The starting design is an 81-residue minibinder that lays two helices across strands and loops of its target, an AbiEi antitoxin C-terminal domain-containing protein from the Patescibacteria group. All structures here are predicted, and effects on binding are computed from them rather than measured.

Target sequence: MDKIRNYLKWDYFEEIILEKGFIYFNLYDLERLFPPYDKALKKFLTRKVKEGKLIRLKKNLYCLKRKIPSDYLIANLLYQPSYLSLEFALSYYSIIPETVYSITSVTSKPTREYVVEGKVFSYQTIKKRAFCGYLPRQTDGKTFLIATAEKTLADYLYFVSLGKKSLNDRTDWSKVDRKKVKTYLLDDFQLNPLTVKKLIP

Starting binder: DEERNREMYRFIVRLYRKFLAHVKKHGGRKTWGSEHFARLTIRVARFYLRQTRHSKDPETLANRKFLKKVIRILKRYLRRN

Predicted complex (target, then binder):
């Protein structure tokens, strides 16, 4: 009797999560949704991750295996502050033709990587002054942050200037306003004008 | 944990295999794609090495030794003309 009252069943848990519209959730969310079970939640989460019914995106952040958030949302959730940029966003805007195998972001915090569900989420550091030029976009009714096309290319070219990335000879410059890209590099990244002239054809 | 580290190792090995396949497909020529795979593999391998730096587990030590070799190979590749 008492074990049945304290036992949180998967079907009930899943039903409530879906009914309330949670795409992702943490322990605080669950304590508010399932107050009779608060003492059992950590063990329940550990067990359901092991069973493959939940995915632990990072410490204290989960989603249902059957309803994984988009990569855009996961990228913004794993490490903050951040916005999508670099190779991933270059491909998103069709500025480069290649398929990209990592979800790339920039951050004002130290460089970091996560491997989640066979995908790499990468975060590369830029100066706080250059942490700008991003906007909100929608997917699945949720907001994610991504650089504009111009700021994406500026972020990428900054790392080219450091010798950490290579110019892509198939870059489609028709997708960006070159003046805006140049302004970001000169003003926000404070690169030497001669260097900027070499980066922008 | 140890299981997450094993999954990360297997993923790095898959990235390295994709790099090798991409280089072979293009006749050994450097392409933006091959450099992308090389740099990505190095970054994740370095993260693995940092996360496992205190490990005494024999499998992990062998994996670390292999990934150190992979990094040297990829760095040499990236430095080629």
């Amino acid at each position: 009797m008492d074990k049945i009252r304290n036992y949180l069943k998967w079907d009930y848990f899943e039903e409530i999560i879906l009914e309330k519209g949670f795409i992702y959730f943490n322990l605080y969310d669950l304590e508010r949704l399932f107050p009779p079970y608060d003492k059992a939640l950590k063990k329940f989460l550990t067990r359901k991750v092991k069973e493959g019914k939940l995915i632990r995106l990072k410490k204290n952040l989960y989603c249902l295996k059957r309803k994984i958030p988009s990569d855009y949302l996961i990228a913004n959730l794993l490490y903050q502050p951040s916005y999508l940029s670099l190779e991933f966003a270059l491909s998103y805007y069709s500025i480069i033709p290649e398929t990209v195998y990592s979800i790339t972001s920039v951050t004002s915090k130290p460089t970091r990587e996560y491997v989640v569900e066979g995908k790499v989420f990468s975060y590369q550091t830029i100066k706080k002054r250059a942490f700008c030029g991003y906007l909100p976009r929608q997917t699945d009714g949720k907001t994610f942050l991504i650089a504009t096309a111009e700021k994406t290319l500026a972020d990428y070219l900054y790392f080219v200037s450091l010798g950490k990335k290579s110019l892509n000879d198939r870059t489609d410059w028709s997708k960006v306003d070159r003046k805006k890209v140049k302004t970001y590099l000169l003003d926000d990244f404070q690169l030497n004008p001669l260097t900027v002239k070499k980066l922008i054809p | 944990d140890e299981e997450r580290n094993r999954e990360m190792y297997r993923f790095i090995v898959r990235l390295y295999r994709k790099f090798l396949a991409h280089v072979k497909k293009h006749g050994g020529r450097k392409t933006w794609g091959s450099e992308h795979f090389a740099r990505l593999t190095i970054r994740v391998a370095r993260f693995y090495l940092r996360q496992t730096r205190h490990s005494k587990d024999p499998e992990t030590l062998a994996n670390r030794k292999f990934l150190k070799k992979v990094i040297r190979i990829l760095k040499r590749y990236l430095r080629r003309n």

The binder's first helix sets Met8 and Phe11 against target Val115, Gly118 and Val120. Its second helix supplies a longer run of contacts, from Trp32 to Val44. Each step makes one replacement in the best binder so far, called the template.

## Step 1: p.Phe11Val

Given p.Phe11Val, the variant is expected to far surpass the starting design in binding. Phenylalanine lies against target Gly118 and Val120, whereas valine meets Val115 and Gly118. The compact side chain probably seats the helix better on this nonpolar patch. The variant becomes the template.

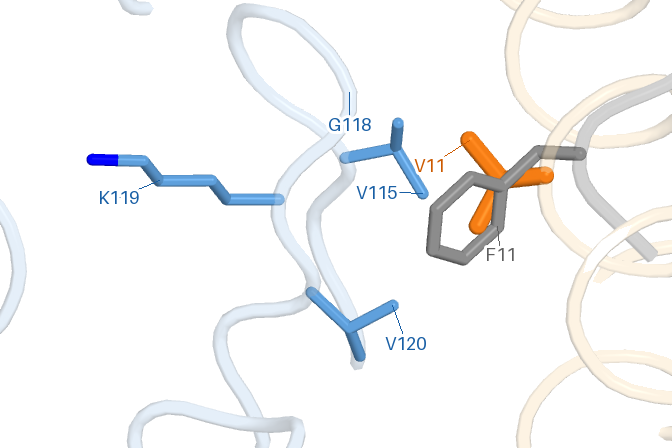
Replacement p.Phe11Val near target Val115, Gly118 and Val120, with the old side chain gray, the new orange and target residues blue. In every panel, a dashed line is a polar contact in that particular model; the text goes by what most predictions agree on, which may be fewer bonds.

## Step 2: p.Asp1Pro

Predicted binding after p.Asp1Pro is about the same. Aspartate forms a salt bridge with target Arg56, while proline finds no lasting partner; elsewhere, binder Trp32 gains packing against target Tyr156. A charge pair at the chain's end may be too mobile to matter much. The template stands.

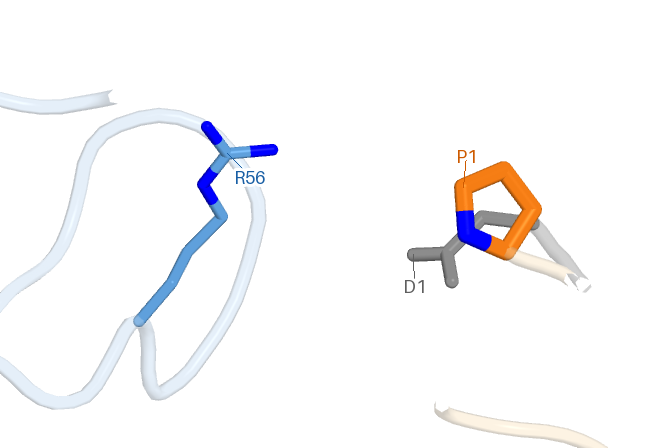
Replacement p.Asp1Pro beside target Arg56.

## Step 3: p.Leu40Phe

Once p.Leu40Phe is made, the binder is predicted to grip more loosely than the template. The ring keeps target Ser102 but exchanges Tyr101 for Val120 and Ser122. Binder Val44 loses its contact with target Val120, and binder Arg39 its hydrogen bond to target Ser166, suggesting that the added bulk disturbs its neighbors. Leucine stays.

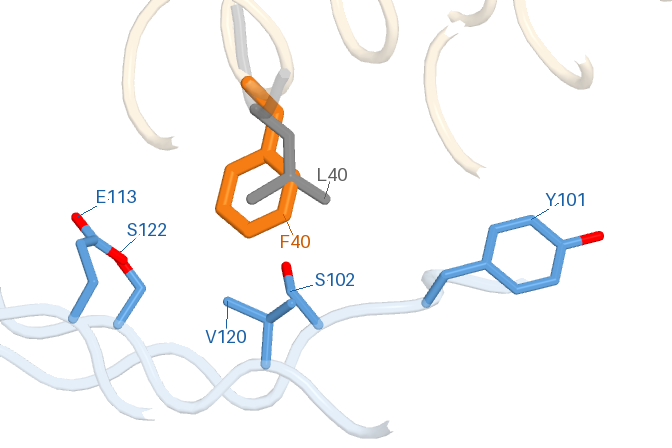
Replacement p.Leu40Phe among target Tyr101, Ser102, Val120 and Ser122.

## Step 4: p.Trp32Asn

The replacement modeled here is p.Trp32Asn, and it appears to impair binding severely. Tryptophan nestles among target Glu87, Ile96, Glu98, Ser166 and Asn168, hydrogen-bonding to Tyr156 and the Ser166 backbone. Asparagine presumably cannot cover that surface, although the variant cannot be placed reliably enough to read its contacts. It is set aside.

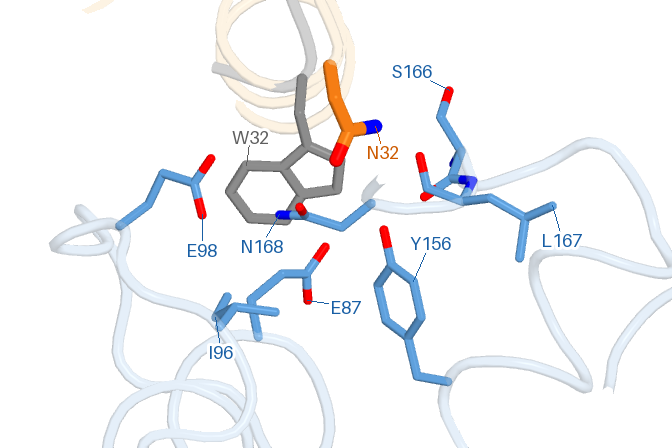
Replacement p.Trp32Asn, laid onto the earlier pose, with target Ile96, Glu98, Tyr156 and Ser166.

## Step 5: p.Arg14Lys

The p.Arg14Lys variant's computed grip is about as tight as before. Arginine donates a hydrogen bond to the backbone of target Gly118; lysine keeps the charge but makes no persistent contact. That bond seems dispensable, and the template is unchanged.

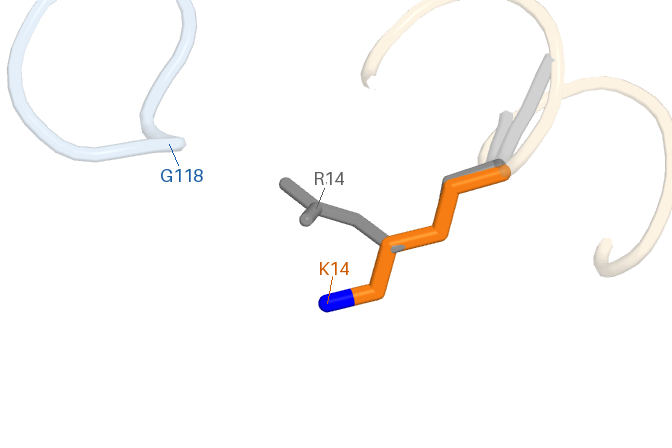
Replacement p.Arg14Lys beside target Gly118.

## Step 6: p.Val11Leu

With p.Val11Leu, the variant is expected to fall far short of the template. Leucine retains target Val115 but loses Gly118. Binder Leu40 gains target Val120, while binder Glu7 and Phe47 lose their packing against target Val115 and Arg112, respectively. Since both leucine and phenylalanine trail valine, the site appears to have little room. Valine remains.

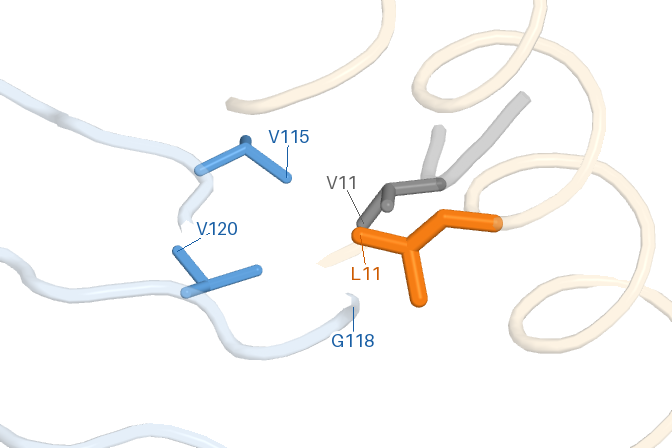
Replacement p.Val11Leu near target Val115, Gly118 and Val120.

## Step 7: p.Trp32Phe

Modeled binding after p.Trp32Phe is much weaker. Phenylalanine touches target Ile96, Glu98, Tyr156 and Asn168, but gives up Glu87, Ser166 and the hydrogen bonds. An aromatic ring alone seems insufficient where the indole offers both breadth and a hydrogen-bond donor. The template keeps tryptophan.

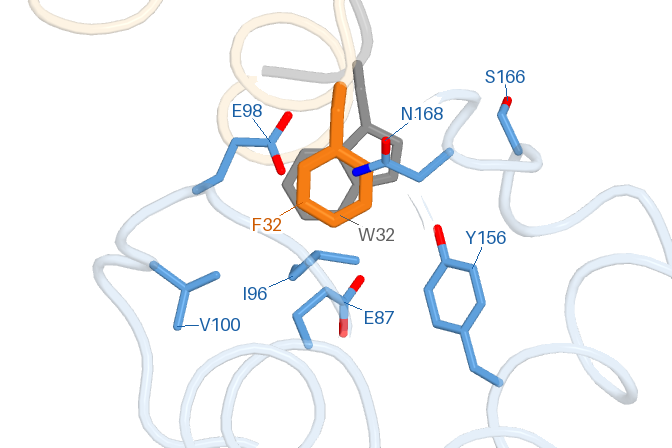
Replacement p.Trp32Phe among target Glu87, Ile96, Glu98, Tyr156 and Ser166.

## Step 8: p.Arg43Ser

Once p.Arg43Ser is made, the binder is predicted to hold the target far more loosely. Arginine forms a salt bridge with target Glu113 and rests against Gln124. Serine manages a hydrogen bond to Glu113, which apparently cannot make up for the lost charge and reach. Arginine is retained.

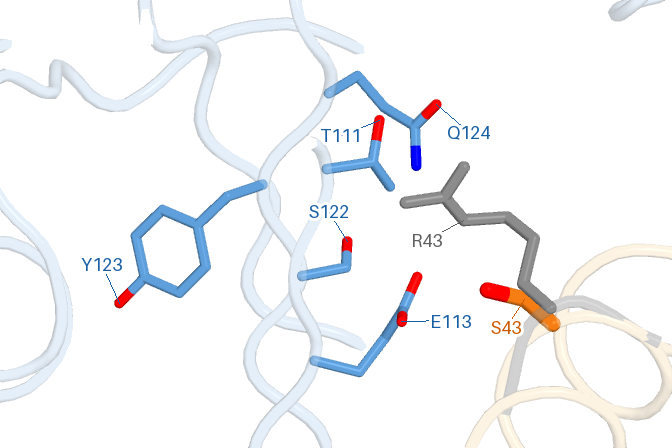
Replacement p.Arg43Ser near target Glu113, Ser122 and Gln124.

## Step 9: p.Trp32Leu

In the model, p.Trp32Leu appears to weaken binding greatly. No dependable arrangement of the complex emerges, so leucine's contacts are unknown. Hydrophobicity alone seems a poor substitute for tryptophan's fit between target Ile96, Tyr156 and Ser166. The replacement is dropped.

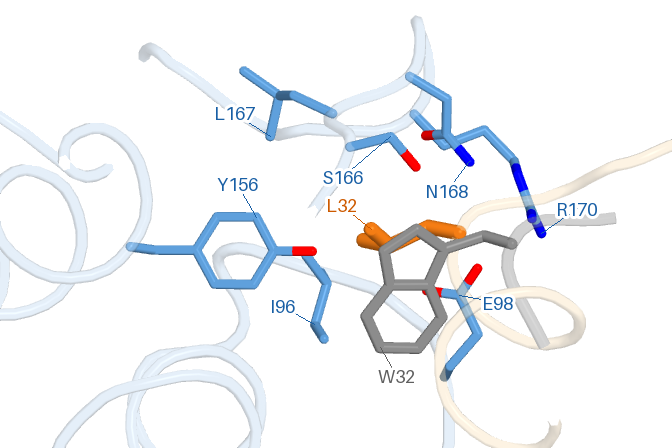
Replacement p.Trp32Leu with target Ile96, Glu98, Tyr156 and Ser166.

## Step 10: p.Val44Trp

The p.Val44Trp variant's predicted grip is far looser than the template's. Valine makes a nonpolar contact with target Val120. Tryptophan may be too large for that space, but the variant's placement is too uncertain to confirm crowding. The template stands.

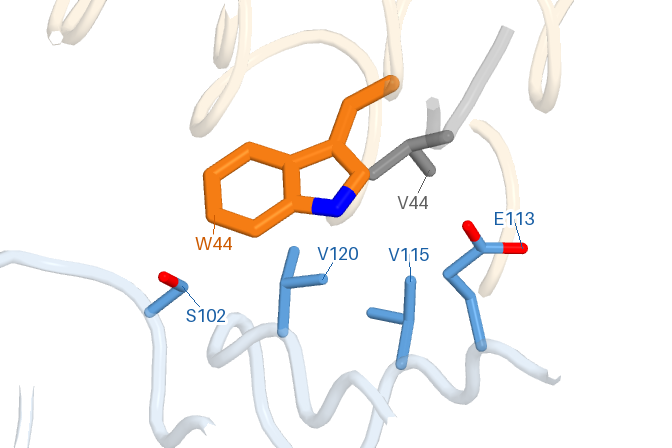
Replacement p.Val44Trp with target Ser102, Glu113, Val115 and Val120.

## Step 11: p.Arg39Gln

Given p.Arg39Gln, the variant is expected to bind less well than the template. Glutamine preserves the hydrogen bond to the backbone of target Lys164, but loses the one to Ser166 and the packing along Lys164 and Lys165. Although binder Trp32 gains packing against target Tyr156, the longer arginine seems better suited to this loop, and it stays.

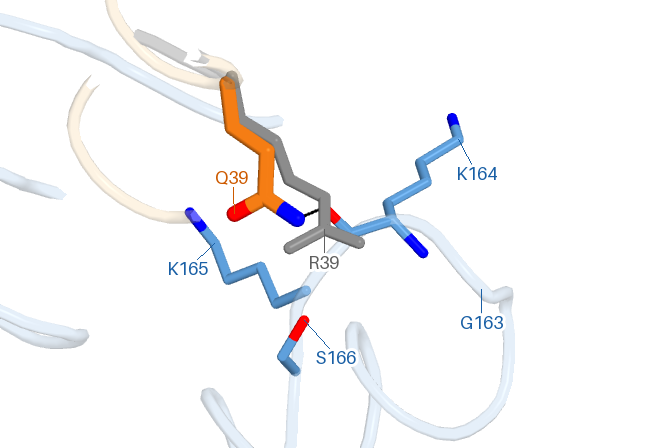
Replacement p.Arg39Gln beside target Lys164, Lys165 and Ser166.

## Step 12: p.Phe47Thr

Computed binding after p.Phe47Thr is stronger. Phenylalanine leans on target Arg112 and Glu113, whereas threonine hydrogen-bonds to Glu113. A small hydroxyl-bearing side chain plausibly suits this charged stretch of strand better than a nonpolar ring. Thr47 joins Val11 in the template.

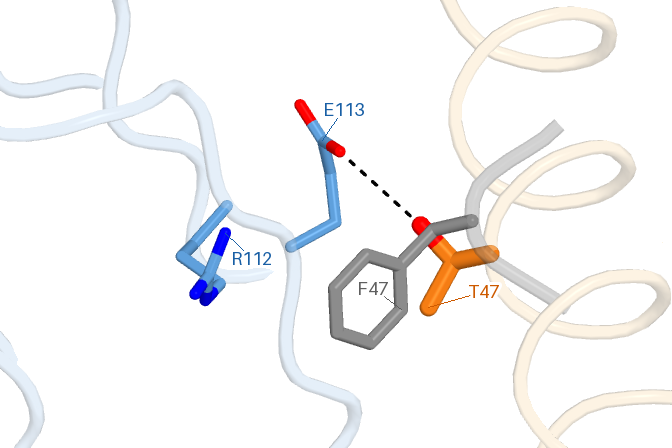
Replacement p.Phe47Thr beside target Arg112 and Glu113.

## Step 13: p.Phe37Leu

With p.Phe37Leu in place, the binder is predicted to grip more tightly. Both side chains touch target Tyr101, and the visible difference lies next door: binder His36 now meets target Val100 and Tyr101 and hydrogen-bonds to the Tyr101 backbone. The smaller leucine may let the histidine settle against this loop. Leu37 is carried forward.

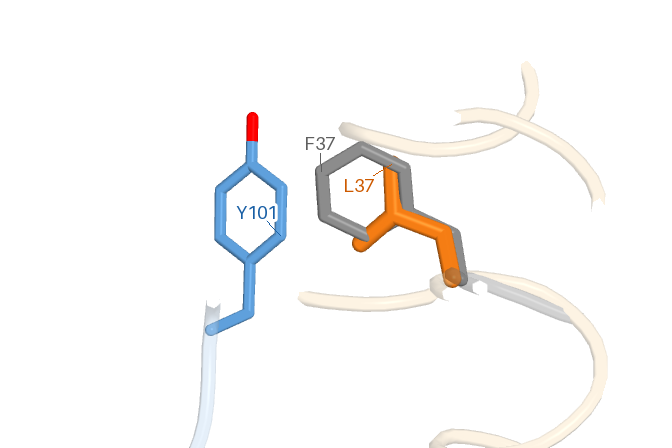
Replacement p.Phe37Leu beside target Tyr101.

## Step 14: p.Glu7Ser

When p.Glu7Ser is modeled, it appears to leave binding essentially unaffected. Glutamate contacts target Val115 and hydrogen-bonds to the backbones of Glu117 and Gly118. Serine only grazes Val115, and binder Arg4 loses its hydrogen bond to that residue's backbone. Relief of repulsion between binder Glu7 and target Glu117 may offset these losses. The template keeps glutamate.

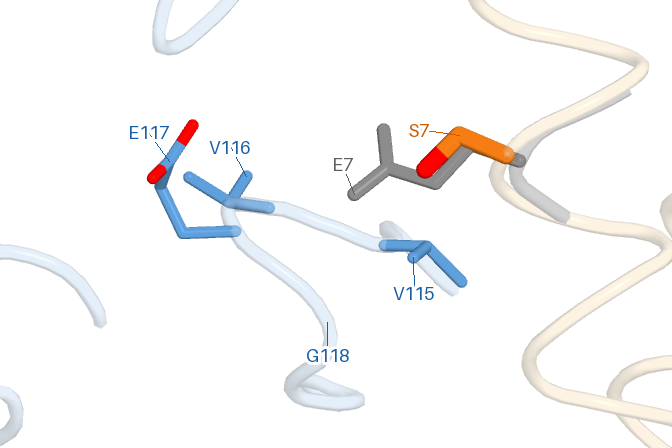
Replacement p.Glu7Ser near target Val115, Glu117 and Gly118.

## Step 15: p.Arg43Glu

The p.Arg43Glu variant's modeled grip is much looser than before. In the template, arginine pairs with target Glu113, lies against Gln124 and hydrogen-bonds to Ser122. The variant sits differently on the target, its glutamate merely brushing target Pro81 and Tyr134. Repulsion from Glu113 probably disfavors the original arrangement, and the replacement is not kept.

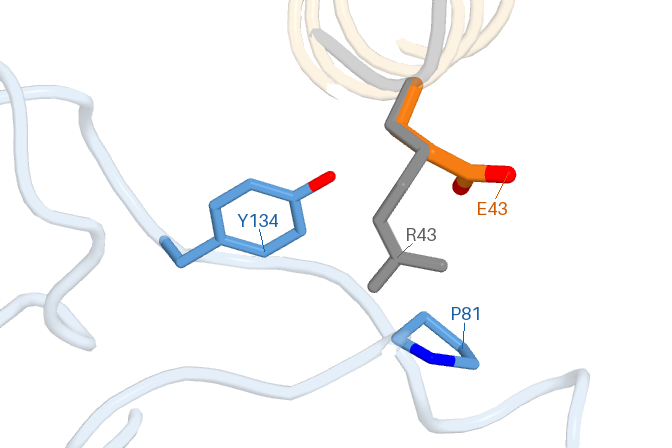
Replacement p.Arg43Glu, with the old binder laid onto the new pose, near target Pro81 and Tyr134.

## The resulting design

The best design of the series carries p.Phe11Val, p.Phe37Leu and p.Phe47Thr. It is predicted to bind far better than the starting design, and its interface is modeled with confidence.

Final binder: DEERNREMYRVIVRLYRKFLAHVKKHGGRKTWGSEHLARLTIRVARTYLRQTRHSKDPETLANRKFLKKVIRILKRYLRRN

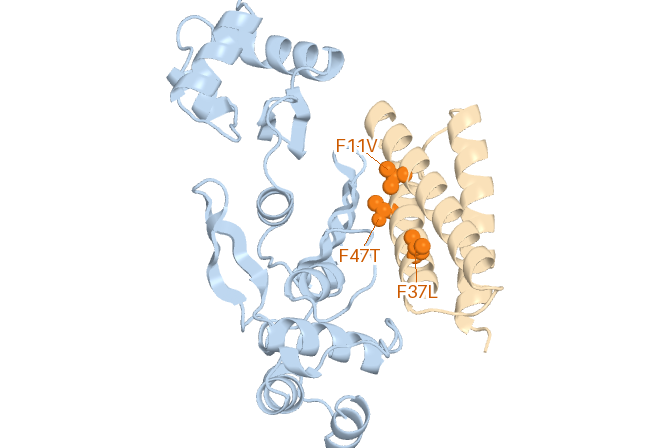
The whole final complex, with the target pale blue, the binder pale orange and side chains that differ from the start as orange spheres.

The predictions favor a binder anchored by its second helix. Binder position 32 calls for tryptophan, which combines broad packing with hydrogen bonds to target Tyr156 and Ser166; asparagine, leucine and phenylalanine all fall far behind. Position 43 calls for a long, positive side chain facing target Glu113, and position 39 does better with arginine than glutamine along the target's Lys164 to Ser166 loop.

Around these anchors, the models prefer modest size in the binder: valine at 11 and 44, leucine at 37 and 40, and a polar threonine at 47. The polar contacts of binder Asp1, Glu7 and Arg14 can each be given up at little predicted cost. The changes to avoid are shrinking an anchor, bringing a negative charge to position 43, and adding bulk against the target's Val115, Gly118 and Val120 patch.